Client: The target is a BTB domain-containing protein from Euteleostomi, possibly just one domain of it: PASHASREIVELNVGGQVYVTRRCTVVSVRDSLLWRMFSQQQPSELPRDSKGRFFLDRDGFLFRYILDYLRDLQLVLPEHFPERSRLQREAEYFQLPDLARPVKLDQGLHSEHVRLM

The starting minibinder is: SEREREFERYLEELERENREARERNLDELKELLEEGGEGSAAERLYRAYERYVYDFLDAYRRWQENPGAREEFERARRALREFQRRAERILRRR

Here is the predicted structure of the unmutated complex.
């Protein structure tokens, strides 16, 4: 599904933080919120900032982890990451159920918390 | 206090400098991504840059919340600036 859009670049403004990525990444998880927003050929009805970037009124700092998940379909967090509950809420907002599953919030656990299906 | 005001001005300047540098590199990286394909060296360079930027921003936010985190912030800032200089050489189209 990504082959036709593999070179198309999307600019996202998430709470003031600008992200540049490929459209195929943004739609990589079927039935996610971003998949619904960007799967259409012309997502012109989506909100935009003053520079024409697609605007998402969400936490821009946490979005880096959402985007990394969409790129690799795995969650890797830094050793010290106290915002696990907040990230879980963002994953729920973006309708990413595999990402939204509880992640251990103990800073001493550095193993990946990728859900095995 | 005067020290607190100096600290606030220092932070504002760093954020402005980071935003300006990010915008310059972002335009060049967008052009490179348009030329390269998925999984390309250009994409890997962009993802590395993005990681340094967001590590810096995370460290900055943590320092705002915890003054004792200054050393982590300074390390992240230095790493980002070092990467930016290396990336500029690469972005001259080797």
């Amino acid at each position: 599904p990504a082959s036709h859009a593999s070179r198309e670049i999307v600019e996202l403004n998430v709470g003031g933080q600008v992200y540049v990525t490929r459209r195929c990444t943004v739609v990589s998880v079927r039935d996610s919120l971003l998949w619904r927003m960007f799967s259409q050929q012309q997502p012109s009805e989506l909100p935009r900032d003053s520079k024409g970037r697609f605007f998402l009124d969400r936490d821009g700092f946490l979005f880096r982890y959402i985007l990394d998940y969409l790129r690799d379909l795995q969650l890797v967090l830094p050793e010290h990451f106290p915002e696990r509950s907040r990230l879980q809420r963002e994953a729920e907002y973006f309708q990413l159920p595999d990402l939204a599953r509880p992640v251990k919030l103990d800073q001493g656990l550095h193993s990946e918390h990728v859900r095995l299906m | 206090s005067e020290r607190e005001r100096e600290f606030e001005r220092y932070l504002e300047e760093l954020e402005r400098e980071n935003r300006e540098a990010r915008e310059r590199n972002l335009d060049e990286l967008k052009e490179l991504l348009e030329e390269g394909g998925e999984g390309s060296a250009a994409e890997r360079l962009y993802r590395a840059y993005e990681r340094y930027v967001y590590d810096f921003l995370d460290a900055y936010r943590r320092w705002q919340e915890n003054p004792g985190a200054r050393e982590e912030f300074e390390r992240a800032r230095r790493a980002l600036r070092e990467f930016q200089r290396r990336a500029e050489r690469i972005l001259r189209r080797r």

Consultant: Every structure and effect described here comes from computational prediction, not from measurement.

Client: Relative to the starting design, is the L33->R mutant predicted to be a tighter or a looser binder?

Consultant: Looser. L33, in the binder's first helix, rests against target I9, and its backbone hydrogen-bonds to target R22. With arginine there, the complex has no reliable predicted arrangement. The likely trouble is that a positive charge replaces a hydrophobic contact, close to an arginine of the target.

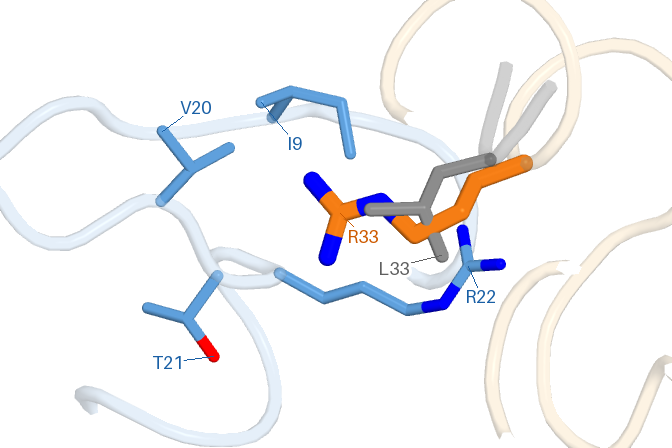
L33->R is overlaid on the parent's pose near target I9, V20 and R22, with the old side chain gray, the new one orange and target residues blue. Each close-up shows one of several predicted models, with close polar atoms joined by dashes; the discussion ignores those that don't recur across predictions.

Client: If the binder carries L26->A and Y46->Q, is its binding expected to get stronger?

Consultant: No, it is expected to weaken. L26 in the first helix and Y46 in the second both lean on V20, in a target strand, and Y46 also hydrogen-bonds to that residue's backbone. The mutant cannot be placed with confidence. Both replacements are smaller and probably leave V20 poorly covered, though their effects cannot be separated.

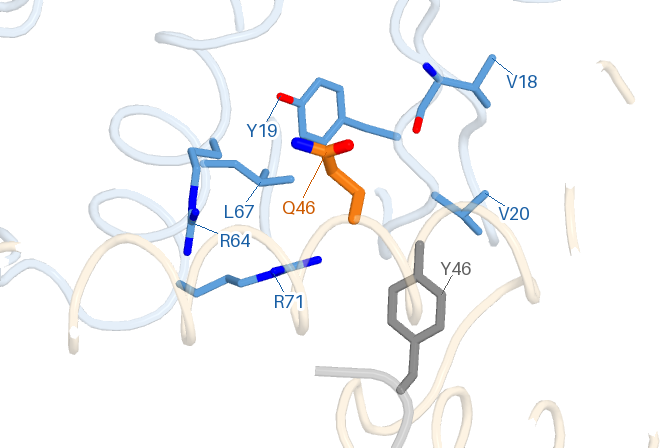
Y46->Q is overlaid on the parent's pose, with target V18, Y19, V20 and R71 among the residues drawn.

Client: What does E43->I do to predicted binding?

Consultant: It weakens it. E43, in the binder's second helix, forms a salt bridge with target R22, and the mutant has no dependable docking. A branched hydrophobic side chain may be a poor neighbor for that arginine, but this alone does not show that the bridge is required.

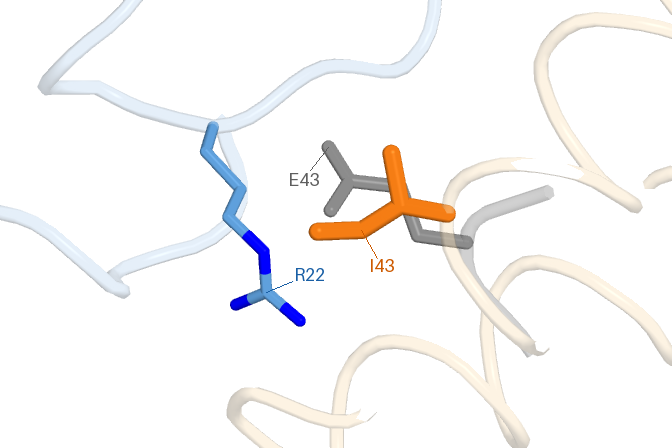
E43->I is shown with target R22.

Client: Would R47->G with Y54->E be a predicted gain or loss?

Consultant: A loss. Both sit in the second helix. R47 bridges to target D72 and lies against target R71 despite their like charges. Y54 nestles against target Y19 and R64, with hydrogen bonds to the backbone of target V18 and from its own backbone to R64. The mutant's placement is uncertain. Glycine tends to destabilize helices and glutamate is a poor stand-in for a hydrophobic ring, so either could be responsible.

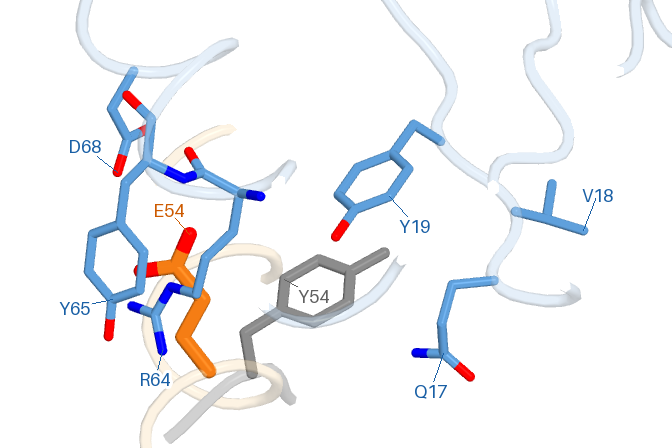
Y54->E is overlaid on the parent's pose, with target V18, Y19 and R64 among the residues drawn.

Client: Is the mutant with K30->H and R51->V modelled as tighter or looser than the parent?

Consultant: Looser. K30, in the first helix, lies along target E11 and pairs with its charge. R51, in the second, sits near the equally positive target R64. No trustworthy complex emerges for the mutant. Removing that repulsion might help, but the shorter, mostly neutral histidine probably gives up the salt bridge, and valine is a weak helix former.

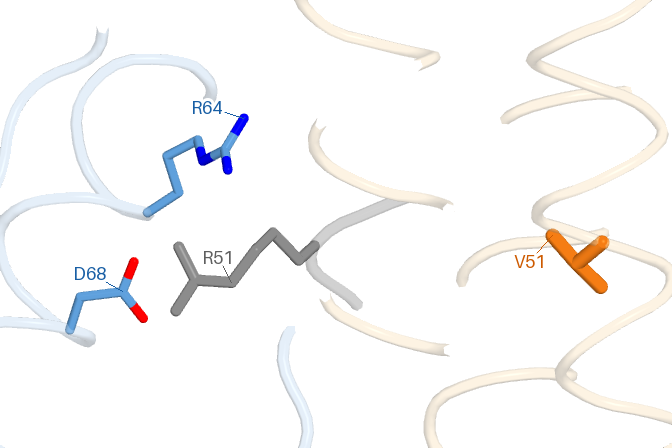
R51->V is overlaid on the parent's pose beside target R64 and D68.

Client: With E43->H, would predicted binding get stronger?

Consultant: No, it would stay about the same. H43 loses the salt bridge to target R22 and keeps no lasting contact, while binder L33 picks up packing on target V20. So the bridge appears dispensable. Since isoleucine fares worse, this position may simply prefer a polar side chain.

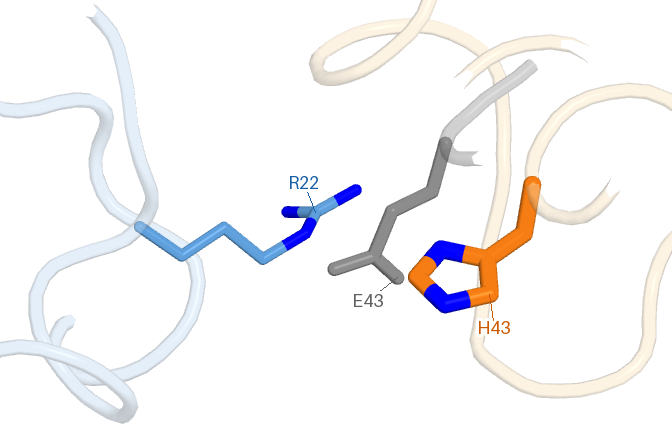
E43->H is shown with target R22.

Client: What do E23->A and E50->S together do to computed binding?

Consultant: They weaken it. E23, in the first helix, pairs with R53 in a target loop. E50, in the second, pairs with target R71, although it is also near the negative target D68. The mutant gives no clear bound arrangement. Neither short replacement can form a salt bridge, which plausibly explains the drop without showing which bridge matters more.

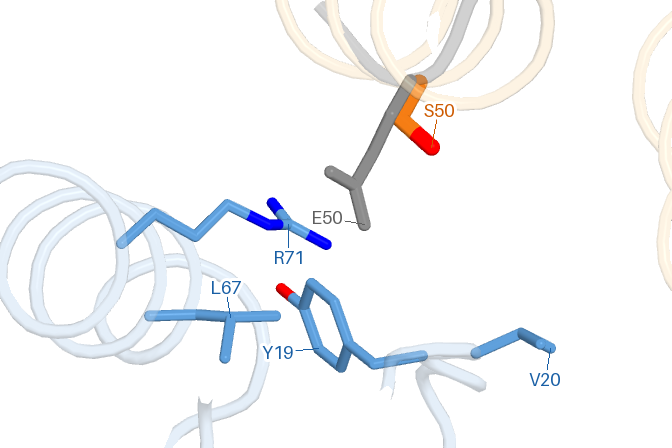
E50->S is shown with target Y19, V20, L67 and R71.

Client: Would R22->F in the binder be a gain or a loss in the predictions?

Consultant: A large gain, and this mutant becomes the parent. The binder's R22, in the first helix, hydrogen-bonds to the backbone of target V18. F22 only grazes V18, and binder D58 gains packing against target F61. Those contacts hardly explain so big an effect. Shedding a positive charge near an arginine-rich surface may help, or the ring may steady the binder's own fold.

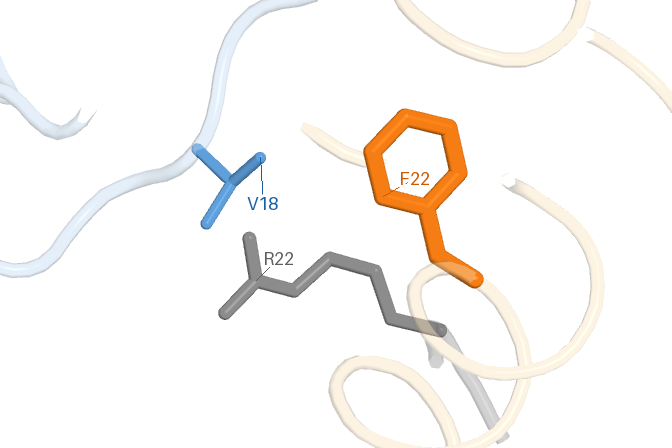
The binder's R22->F is shown with target V18.

Client: Relative to this parent, is the mutant with Y54->F and R62->L expected to be tighter or looser?

Consultant: Looser. F54 keeps the packing on target Q17, Y19 and R64, but without a hydroxyl it loses the hydrogen bond to the V18 backbone. Further along the second helix, L62 trades a salt bridge with target E83 for contact with target P82. Binder D58 also comes away from target F61. No single one of these losses can be assigned the blame.

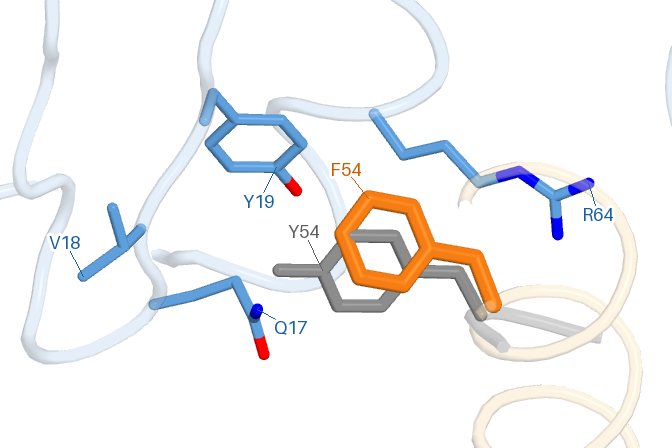
Y54->F is shown with target Q17, V18, Y19 and R64.

Client: If the binder carries A41->P and V53->Y, does its modelled binding get stronger?

Consultant: Yes, and both changes carry forward. Neither original residue holds a steady contact with the target. P41 still has none, while binder Y53 just brushes target Q17. Proline may suit the start of the second helix, and tyrosine reaches further than valine, but the contacts leave the gain largely unexplained. It comes despite the loss of D58's packing on target F61 and R62's bridge to target E83, so neither seems essential.

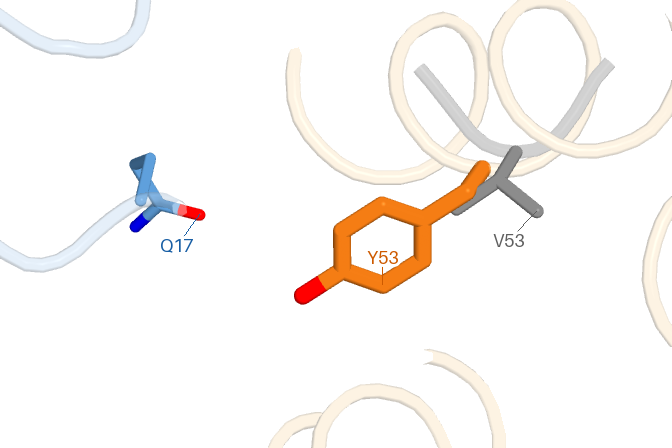
The binder's V53->Y is shown with target Q17.

Client: What does Y54->L do to predicted binding?

Consultant: Nothing notable; it holds steady, and the parent keeps tyrosine. Leucine gives up the contact with target Q17 and the hydrogen bond to target V18, but still packs on Y19 and R64, and its backbone hydrogen-bonds to R64. Hydrophobic packing thus seems to matter more here than the hydroxyl. That also cautions against blaming the earlier phenylalanine mutant's decline on the missing hydroxyl alone.

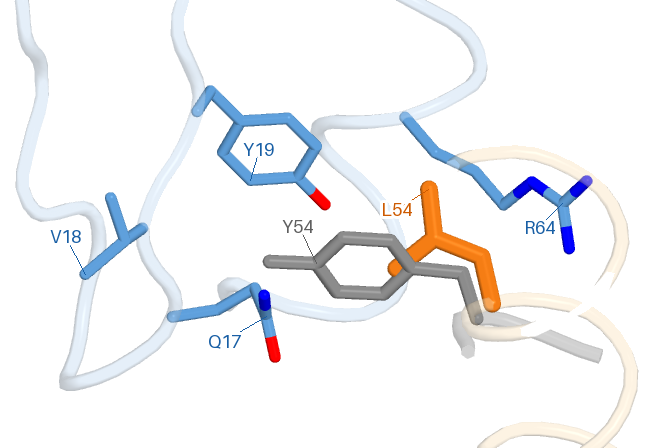
Y54->L is shown with target Q17, V18, Y19 and R64.

Client: Would E35->D be an expected gain or loss?

Consultant: Neither one. E35, at the end of the binder's first helix, hydrogen-bonds to target R7 through its backbone. The shorter aspartate keeps that bond, as one might expect when the side chain is not making it.

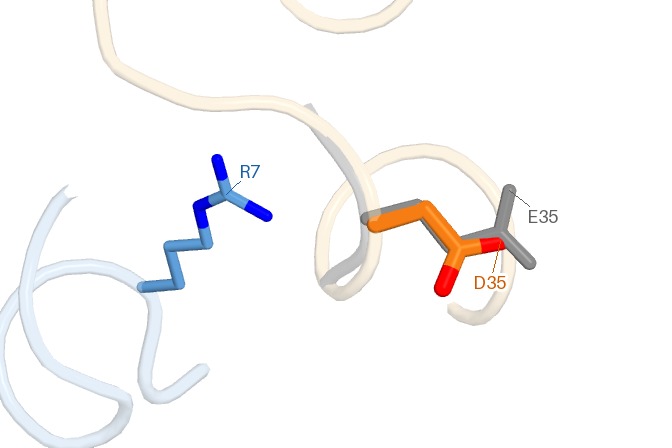
E35->D is shown with target R7.

Client: And is the E35->Q mutant predicted to be tighter or looser than the parent?

Consultant: Neither; predicted affinity matches the parent's, so E35 stays. Glutamine removes the charge, and the backbone hydrogen bond gives way to a faint contact with target R7. Apparently neither the charge nor that bond contributes much.

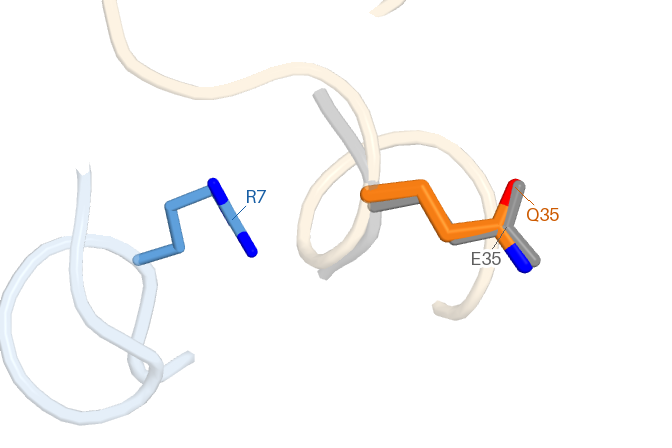
E35->Q is shown with target R7.

Client: With E23->N and E35->Y, would computed binding get stronger?

Consultant: No, it would weaken instead. In this parent, E23 rests on target V18 as well as pairing with target R53. N23 loses the salt bridge and scarcely reaches V18, whereas Y35 keeps the backbone bond to target R7. Position 23 is the likelier cause, given the tolerance at 35 and the earlier decline involving E23->A, though a cost from tyrosine cannot be excluded.

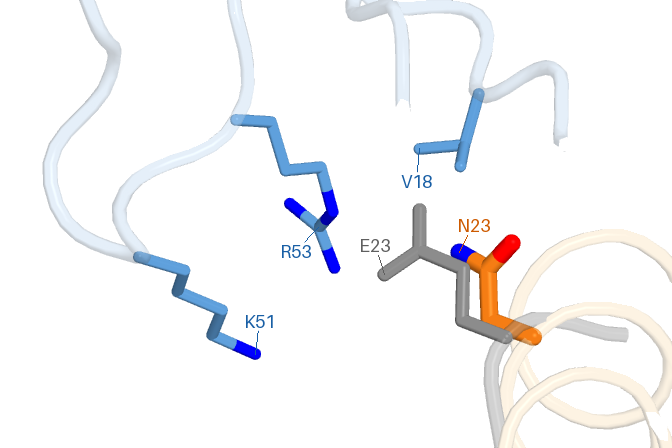
E23->N is shown with target V18, K51 and R53.

Client: What do E15->M and Y60->A do to modelled binding?

Consultant: They strengthen it, and the mutant becomes the parent. Position 15 in the first helix and position 60 in the second make no persistent target contact, before or after. Elsewhere, binder Y53 now hydrogen-bonds to target Q17. Methionine and alanine both favor helices, so the effect may be indirect, through how the binder's helices sit together. Neither change can take the credit alone.

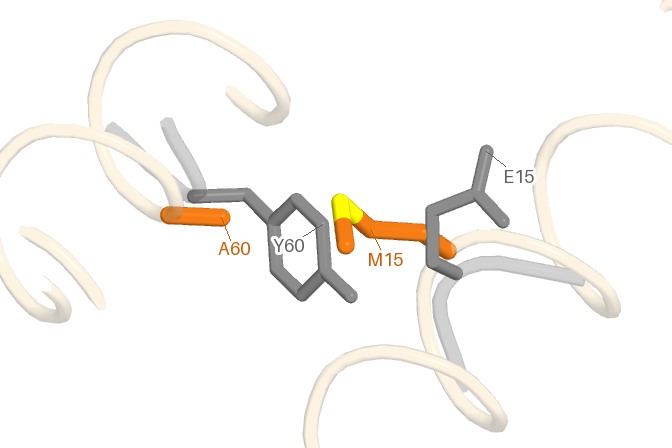
E15->M and Y60->A are shown, with no target residue near enough to be drawn.

Client: Would R47->Y with R61->I be a predicted gain or loss?

Consultant: A loss. Y47 still lies against target R71, now without the charge repulsion. Binder I61 still packs on target F61 and avoids the arginine's repulsion with target R86, but it gives up a salt bridge to target E83. Binder E50 gains packing on target Y19. The lost bridge may outweigh those apparent benefits, although the change at 47 could also contribute.

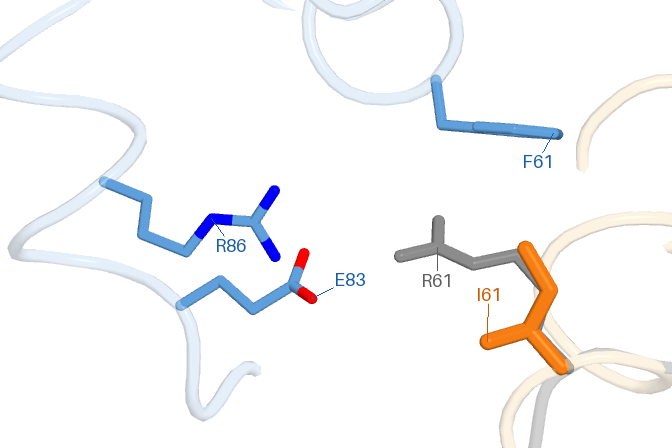
The binder's R61->I is shown with target F61, E83 and R86.

Client: Which design is best overall?

Consultant: The one carrying E15->M, R22->F, A41->P, V53->Y and Y60->A. It is predicted to bind far better than the starting design, with a confidently modelled interface. Its sequence is: SEREREFERYLEELMRENREAFERNLDELKELLEEGGEGSPAERLYRAYERYYYDFLDAARRWQENPGAREEFERARRALREFQRRAERILRRR

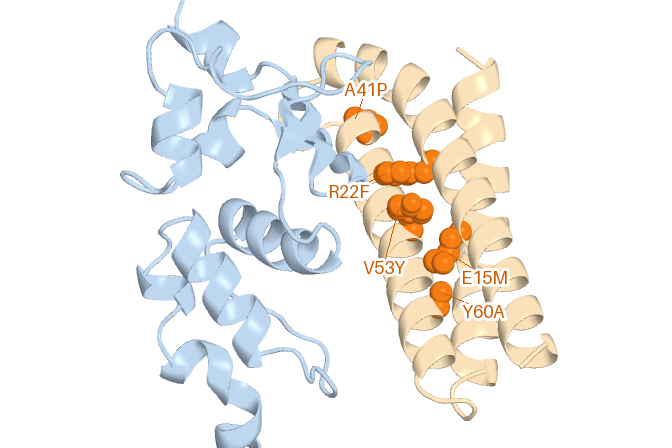
The whole final complex is shown with the target pale blue, the binder pale orange and the side chains that differ from the start as orange spheres.

Client: So what does this target want from a binder?

Consultant: The predictions favor hydrophobic cover for its strands: binder L33 on target I9, L26 and Y46 on V20, and tyrosine or leucine at 54 against Y19 and R64. Around that they favor matched charges, with binder E23 on target R53, K30 on E11, E50 on R71 and R61 on E83. Most of this evidence comes from paired changes, so individual contributions are uncertain. Binder D55 and D58 also pair with target R64, and L57 rests on target F61, but these positions are untested.

The clearest single predicted gain is phenylalanine in place of arginine at binder position 22. Y53, reaching target Q17, and the noncontacting M15, P41 and A60 arrive in favorable pairs. Position 35 accepts aspartate or glutamine, and 43 accepts histidine. The predictions argue against arginine at 33, isoleucine at 43, and combinations that shrink the side chains covering target V20, put glycine at 47 with glutamate at 54, or strip out those matched charges.